# A nanobody against an AraC/XylS-type helix-turn-helix protein

The binder covers a patch of helices and loops on an HTH araC/xylS-type domain-containing protein from Methylocystis bryophila. Small and hydrophobic side chains line the helices, with charged residues nearby. Every structure and every effect on binding described here is computed, not measured.

Target: MARTTSSALPIRPTAVFVRGAYALIEANYQKELSITDISAALEIGPYHLMREFRRHIGIPMQALQSQFRVEFGKKLLRQGLPVAEVSLEAGFADQGHFTKRFREIVGAPAAAYQRNSQGVGA

Starting nanobody, numbered sequentially along the chain: EVQLVESGGGLVQAGGSLRLSCAASGSNSQVLLSRWYRQAPGKQRELVASINLVGIIRYVDSVKGRFTISRDNAENTLYLQMNSLKPEDTAVYYCWDLRLGRRFRDYWGQGTQVTVSS

Predicted complex (target, then binder):
């Protein structure tokens, strides 16, 4: 089990639920998964979860989810899928949210990234 | 759709033991939080025990040390081991899951009767 170790090394309770939240986001980033849902599943207050997650992981939970979604979106864009379809497949509510997050994380608009992926040399 | 089915209820003398099971069938969804609730006649449904996705377990004070919640993920089954049963434990016991399939959904079992005679 995630909490149980064979050595007597203690796992701090804060680290346990942060790792749980991280694992949940990593496995389910495409789905409708809110901080309220994650905090309910871990039985911890949402403010406490957000603070400890940022402290341990270095970025907010929503930013981590966006990173996973955008990385998946990059794969789909390289396959030639239209931006609107990519946004929904990656789990964004709409294309506007996707394009905004994509530019923030990647540094270029999604359409420009897609065009460049067709001829990008090494 | 997930369907939860409780079993293991029945009539037992005070001081006895029962083991409740809650088997889940249907789609393969991730269990995030599982709970046992109980409802005695004329009372509101109350939380008895819970176990979450990272293994943290909680009990209501009246059952601590007597009841043990556990989950077998391979069998998709939640358990409640009830020892040192008292007449005040008499209730219908319900299992409850919070699961993530396409979205978050909670599911209730139909309940199983536990009767503890004095």
């Amino acid at each position: 089990m995630a909490r149980t170790t064979s050595s007597a090394l203690p796992i701090r309770p804060t680290a346990v639920f942060v790792r749980g939240a991280y694992a949940l986001i990593e496995a389910n980033y495409q789905k409708e998964l809110s901080i309220t849902d994650i905090s309910a599943a871990l039985e911890i207050g949402p403010y406490h979860l957000m603070r400890e997650f940022r402290r341990h992981i270095g970025i907010p939970m929503q930013a981590l989810q966006s990173q996973f979604r955008v990385e998946f979106g990059k794969k789909l864009l390289r396959q030639g899928l239209p931006v609107a379809e990519v946004s929904l497949e990656a789990g964004f509510a709409d294309q506007g949210h996707f394009t905004k997050r994509f530019r923030e994380i990647v540094g270029a608009p999604a359409a420009a990234y897609q065009r460049n992926s067709q001829g990008v040399g090494a | 759709e997930v369907q939860l089915v409780e079993s293991g209820g029945g009539l037992v003398q005070a001081g006895g033991s029962l083991r409740l099971s809650c088997a889940a069938s249907g789609s393969n969804s991730q269990v995030l939080l599982s709970r046992w609730y109980r409802q005695a006649p004329g009372k509101q449904r109350e939380l008895v025990a819970s176990i979450n996705l990272v293994g943290i377990i909680r009990y209501v004070d009246s059952v601590k040390g007597r009841f043990t919640i556990s989950r077998d993920n391979a069998e998709n089954t939640l358990y409640l081991q009830m020892n040192s049963l008292k007449p005040e434990d008499t209730a219908v016991y319900y299992c409850w899951d919070l699961r993530l399939g396409r979205r978050f959904r909670d599911y209730w079992g139909q309940g199983t009767q536990v009767t503890v005679s004095s």

At the start, the binder's CDR1 and CDR2 cover target V16, L24 and A41 through E43, while CDR3 reaches N28, K31, L33, D37 and A41. Each variant is made from the working design, the best so far, and compared with it. All edits are to the binder.

## S50→G/L98→I/L100→Y

In the S50→G/L98→I/L100→Y variant, predicted recognition of the target is far poorer than in the working design. Glycine removes the CDR2 hydroxyl that hydrogen-bonds to target E43. In CDR3, the edits reshape the leucines resting on target A41 (L98) and on N28 and K31 (L100). No reliable pose emerges, so the loss cannot be traced to one edit.

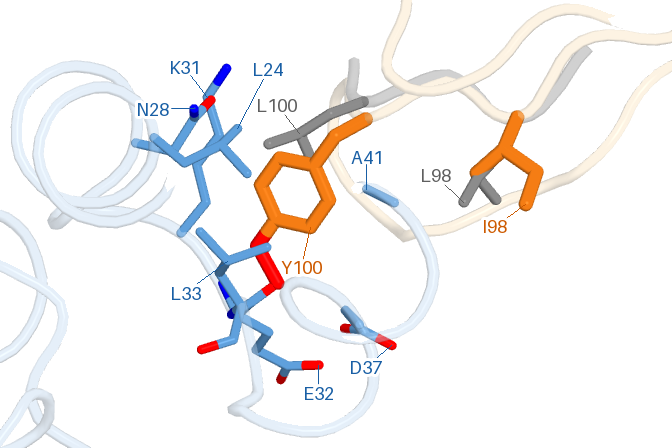
L100→Y and L98→I near target N28, K31 and A41, with old side chains gray, new ones orange and target residues blue. Only one of the repeated predictions is pictured each time, with dashes for its possible hydrogen bonds; the text goes by what most predictions agree on, which may be fewer bonds.

## L32→F/R58→S

The predicted interaction between the target and the L32→F/R58→S variant suffers badly, and its placement becomes uncertain. In the working design, CDR1's L32 lies against target A41 and CDR2's R58 grazes E43. A ring may crowd the first site, while serine takes a positive charge away from the second.

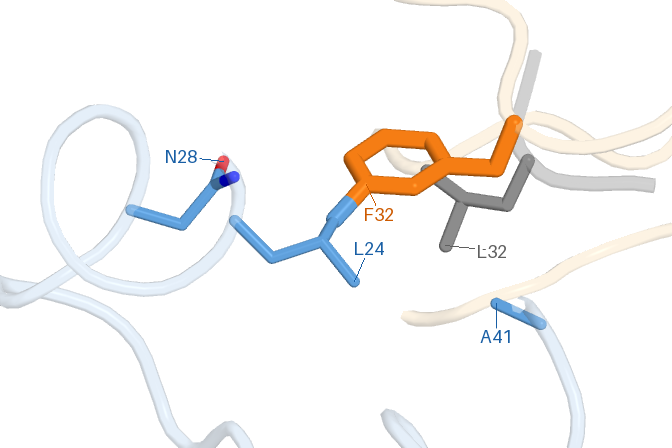
L32→F beside target L24, N28 and A41.

## R35→M/L53→Q/R58→T

R35→M/L53→Q/R58→T raises a flag for a possible large loss of predicted affinity. The variant has no dependable pose. It removes both arginines near target E43, including CDR1's salt-bridging R35. It also puts a polar amide where CDR2's L53 meets target L24, A41 and L42, probably a poor match for that nonpolar surface.

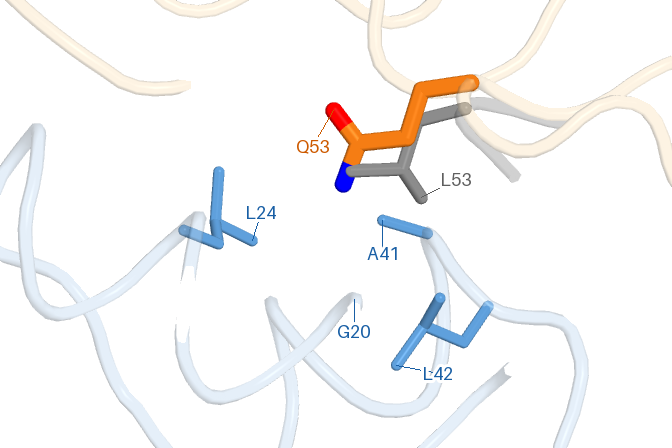
L53→Q, laid onto the earlier design's pose, with target G20, L24, A41 and L42.

## L32→W/S50→K/F104→W

L32→W/S50→K/F104→W appears to impair predicted binding severely. Tryptophans replace the leucine on target A41 and the CDR3 phenylalanine on target L33 and D37. Lysine could in principle pair with target E43, but it is much longer than the serine bonded there. Crowding is plausible, though there is no trustworthy pose to check.

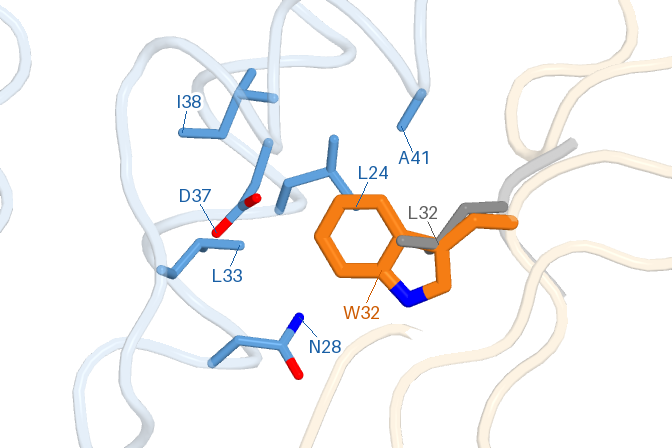
L32→W among target L24, N28, L33, D37, I38 and A41.

## S50→H/L53→T/F104→R

According to the prediction, S50→H/L53→T/F104→R makes the binder much worse at holding the target, with no settled arrangement. Threonine offers less nonpolar surface to target L24, A41 and L42, and histidine replaces the hydroxyl bonded to E43. Arginine might suit target D37, but it gives up the ring that also covers target L33.

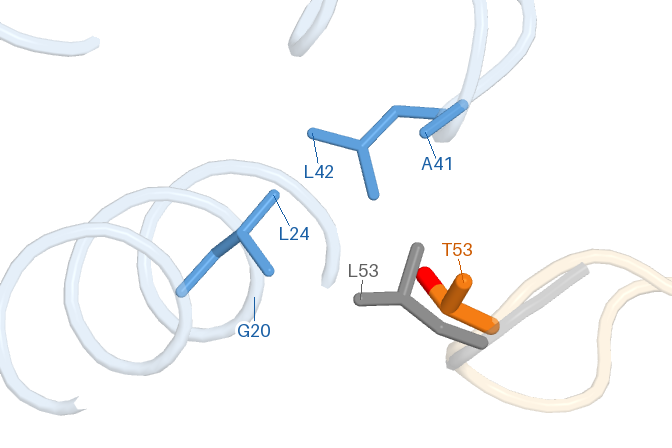
L53→T, superposed on the earlier design's pose, facing target G20, L24, A41 and L42.

## S50→L/R58→Y

In the S50→L/R58→Y variant, computed recognition falls far below that of the working design, and the pose is unresolved. Both positions face target E43. Leucine cannot donate serine's hydrogen bond and tyrosine lacks arginine's charge, so the carboxylate probably meets less suitable surroundings.

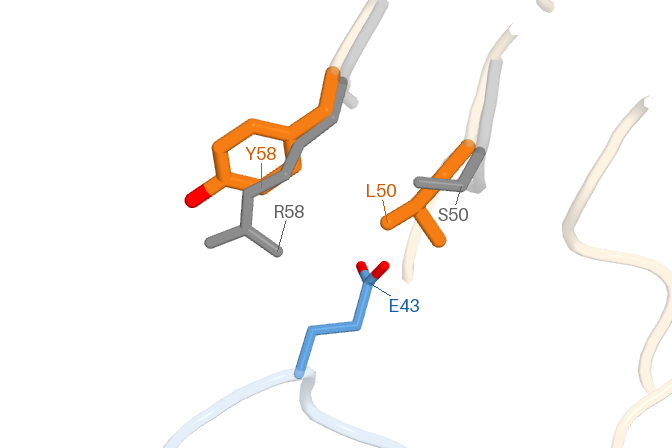
R58→Y and S50→L, placed on the earlier design's pose, around target E43.

## R35→K/G55→M

The modelled interaction with the R35→K/G55→M variant suffers heavily, leaving no credible pose. Lysine keeps the charge but may not reproduce the reach and geometry of arginine's salt bridge to target E43. G55 has no steady target contact, though replacing a glycine could alter the CDR2 backbone. The two effects cannot be separated.

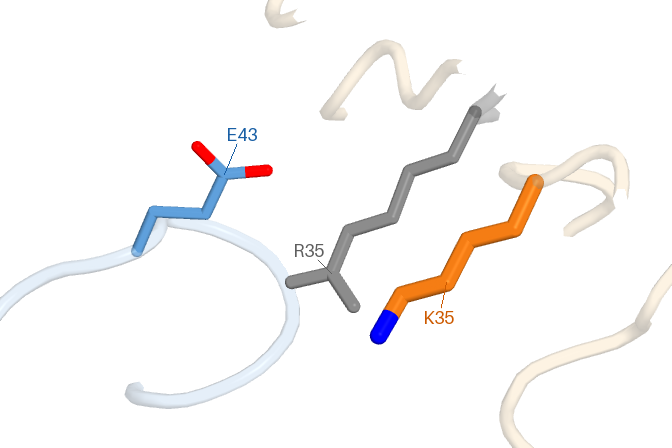
R35→K next to target E43.

## L32→V/V54→I/D106→S

The flag on L32→V/V54→I/D106→S is a possible gain in predicted affinity. The smaller V32 still rests on target A41. In CDR2, I54 keeps valine's contacts with target V16 and L42 and extends to F17, suggesting that the extra carbon fills hydrophobic space. Position 106 has no lasting contact before or after.

Elsewhere, binder L53 gains a backbone hydrogen bond with target A41, binder N52 settles against E43, and binder L100 reaches target L33. The credit is shared, and all three edits enter the working design.

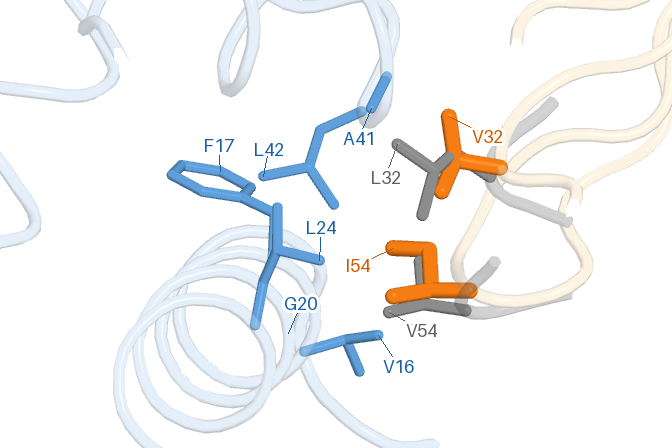
V54→I and L32→V against target V16, F17, A41 and L42.

## L53→I/R102→N

L53→I/R102→N appears to impair binding in the model. Leucine sits firmly on target L24, A41 and L42, whereas isoleucine only skims them and loses the backbone bond to A41. Branching close to the backbone may fit poorly here. In CDR3, N102 keeps arginine's backbone hydrogen bond with target E32. The binder also loses the R35 salt bridge to target E43 and the L98 contact with A40.

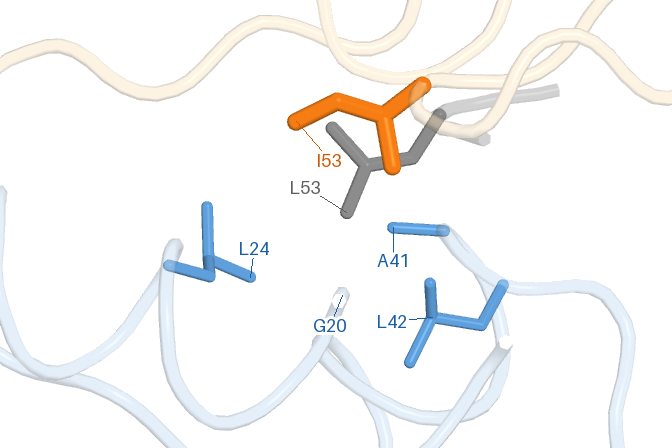
L53→I with target G20, L24, A41 and L42.

## I56→F/R103→Y/F104→W

The prediction is that I56→F/R103→Y/F104→W leaves the binder far worse at holding the target. Tyrosine cannot form CDR3's R103 salt bridge to target E32. Tryptophan enlarges the ring over target L33 and D37, and phenylalanine adds bulk where CDR2's I56 brushes E43. With the pose uncertain, lost charge pairing and crowding both remain candidates.

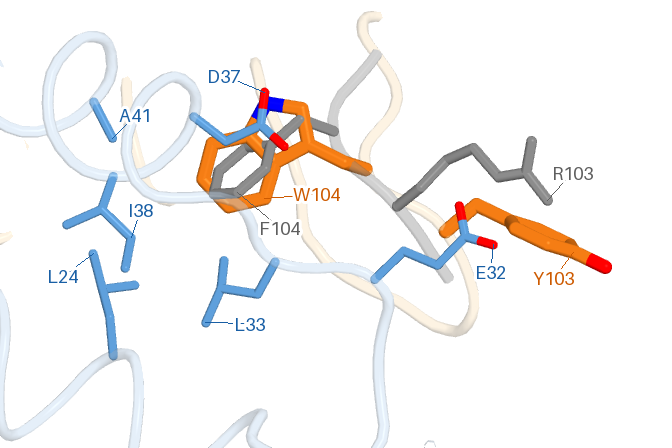
F104→W and R103→Y near target E32, L33, D37 and I38.

## I54→T/L98→T/R103→Y

In the I54→T/L98→T/R103→Y variant, recognition is predicted to be much poorer than in the working design, and no firm pose is found. Threonines bring hydroxyls to nonpolar sites: target V16, F17 and L42 for position 54, and A40 and A41 for position 98. Burying those groups is probably costly, and the salt bridge to target E32 is again removed.

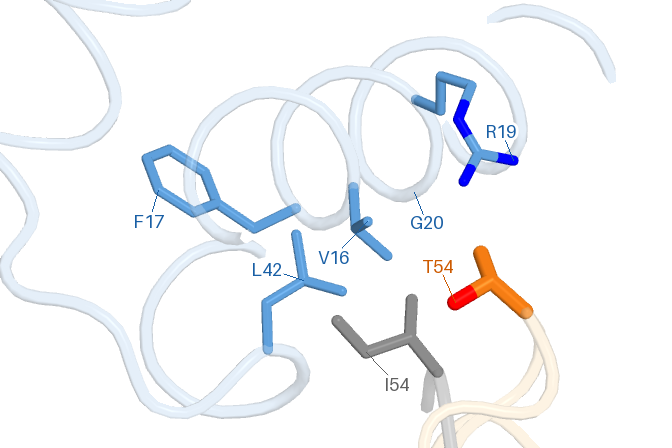
I54→T beside target V16, F17 and L42.

## S50→I/R102→N

The predicted interaction with the S50→I/R102→N variant suffers greatly, and the binder cannot be placed with confidence. R102 bonds to target E32 through its backbone, which asparagine also manages in L53→I/R102→N. Suspicion therefore leans toward isoleucine, which cannot replace serine's hydrogen bond to target E43.

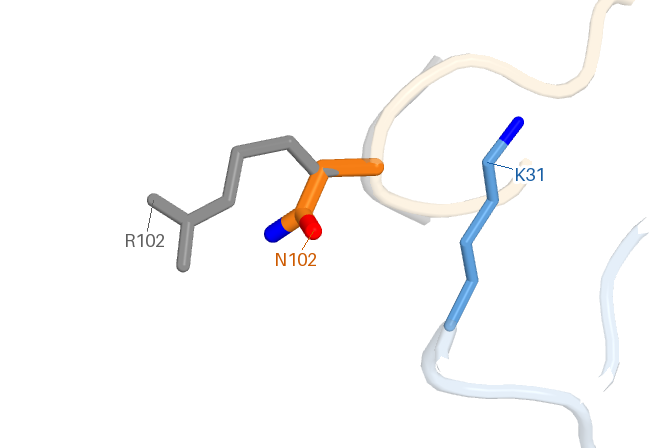
R102→N near target K31.

## R58→K/L98→W

R58→K/L98→W is flagged for a possible loss of computed affinity. R58 now both lies against target E43 and forms a salt bridge with it, and lysine keeps only the bridge. W98 retains leucine's contacts with target A40 and A41 and adds D37, while binder Q30 gains a hydrogen bond to N28. However, binder R35, S50 and N52 lose interactions with target E43, which may outweigh those additions.

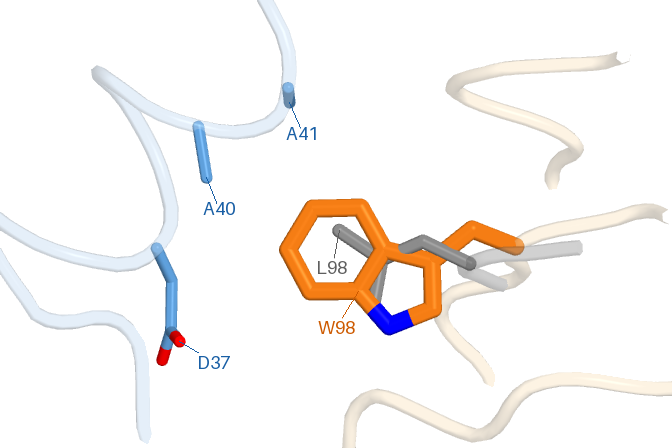
L98→W over target D37, A40 and A41.

## G55→Y/L98→F

G55→Y/L98→F appears to improve predicted binding. F98 stays on target A41 and trades the A40 contact for D37. A flat ring may cover this helix face well, with less bulk than tryptophan. Y55, like glycine, makes no consistent target contact, so the contacts do not reveal its contribution. Both edits are carried forward.

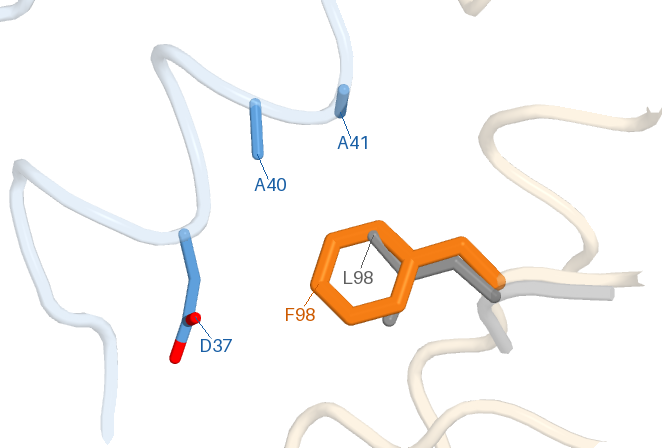
L98→F alongside target D37, A40 and A41.

## Q30→L/L53→F

According to the prediction, Q30→L/L53→F makes the binder better at holding the target. In CDR1, L30 only grazes target L24 and N28, as glutamine does. F53 keeps the contacts with target L24, A41 and L42 and reaches G20, whose lack of a side chain probably leaves room for the ring.

The backbone bond from position 53 to target A41 disappears, but binder N52 now bonds to that backbone, giving up L42 and E43. Binder L33 gains contact with target A41, and binder I56 with F17. F53 is the likelier driver, although it is not tested alone. Both edits join the working design.

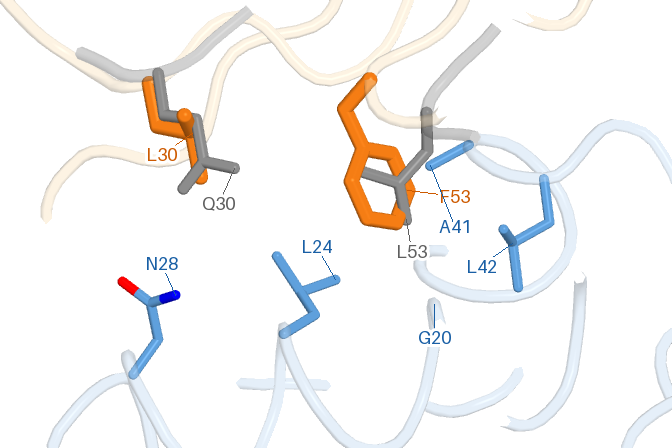
L53→F and Q30→L with target G20, L24, N28, A41 and L42.

## S50→N/G101→D/R103→N

In the S50→N/G101→D/R103→N variant, modelled recognition is far poorer than in the working design, with no convincing pose. Asparagine changes the geometry of the donor facing target E43. Aspartate may distort CDR3 where G101's backbone bonds to target K31. N103 gives up the charge that pairs with target E32.

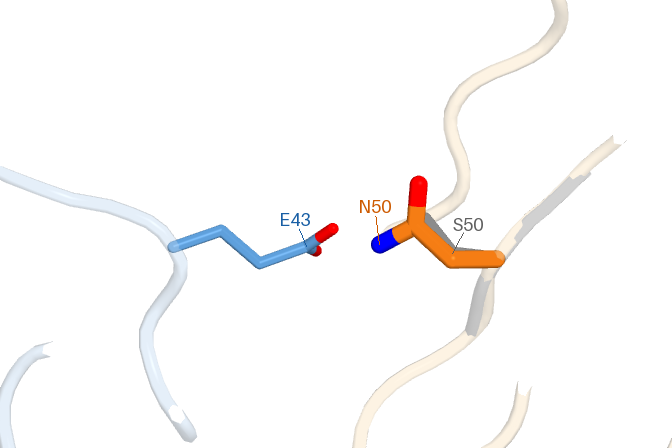
S50→N, overlaid on the earlier design's pose, beside target E43.

## S50→Y/R102→D

The computed interaction with the S50→Y/R102→D variant suffers. Y50 leans against target E43 without serine's hydrogen bond, and binder R58 loses its packing there. D102 loses the backbone bond with target E32 and makes only glancing contact with K31 and E32. Repulsion between aspartate and glutamate may push the loop away.

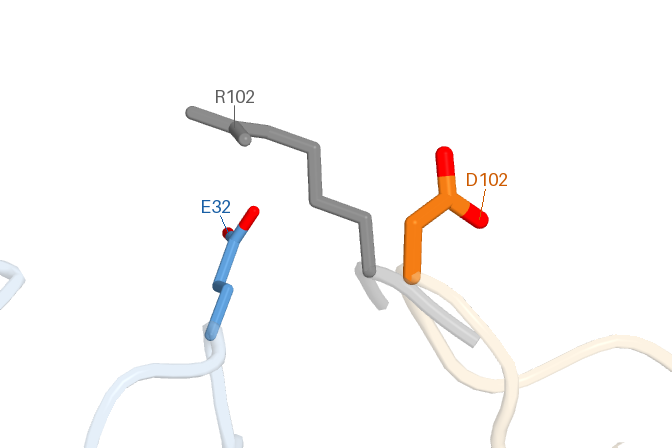
R102→D next to target E32.

## V32→L/F53→L

The flag on V32→L/F53→L, which restores two starting residues, is a possible loss of predicted affinity. L32 contacts target A41 just as valine does, but L53 keeps only L42, letting go of G20, L24 and A41. Binder N52 trades the target A41 backbone for E43, while binder L33 loses A41 and I56 loses F17. This undoes much of the rearrangement seen with Q30→L/L53→F even though L30 remains, supporting a role for the ring.

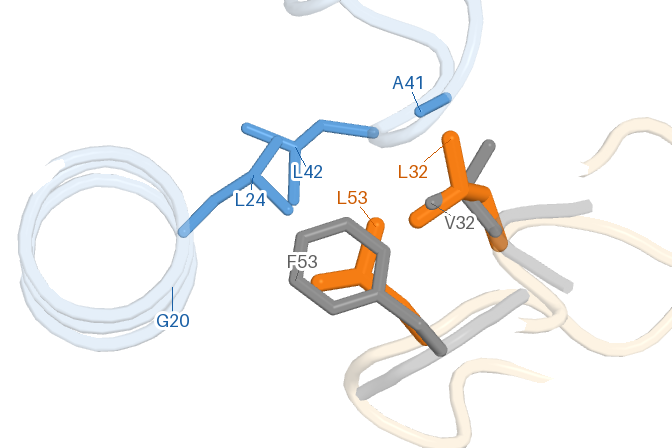
F53→L and V32→L near target G20, L24, A41 and L42.

## The resulting design

The best design overall carries Q30→L/L32→V/L53→F/V54→I/G55→Y/L98→F/D106→S. It has a confidently modelled interface and is predicted to bind far better than the start.

Final sequence: EVQLVESGGGLVQAGGSLRLSCAASGSNSLVVLSRWYRQAPGKQRELVASINFIYIIRYVDSVKGRFTISRDNAENTLYLQMNSLKPEDTAVYYCWDFRLGRRFRSYWGQGTQVTVSS

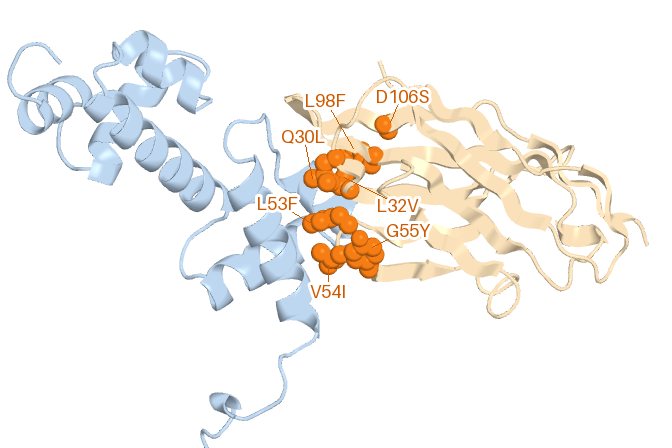
The whole final complex, with the target pale blue, the binder pale orange and side chains that differ from the start as orange spheres.

## What the predictions favor for this target

The predictions favor close hydrophobic coverage of the helices. That means phenylalanine at binder position 53 over target G20, L24, A41 and L42, and isoleucine at 54 against V16, F17 and L42. Around target A41, they favor a compact valine at 32 and phenylalanine at 98. Binder L100 and F104 cover target L33 and its neighbors.

The acidic loop residues call for polar partners. Target E43 takes a hydrogen bond from binder S50 and a salt bridge from R58, while target E32 pairs with R103. Binder R35 is worth keeping cautiously, since variants replacing it fare badly, although its salt bridge is not among the final contacts. The backbone at binder 101 and 102 should stay positioned to bond with target K31 and E32.

The choices to avoid are replacing S50, removing these arginines, and putting polar residues at 53, 54 or 98, aromatics at 32, tryptophan at 104, or acids at 101 and 102. Every variant combines edits, so these preferences are inferences, and the value of L30, Y55 and S106 remains unexplained.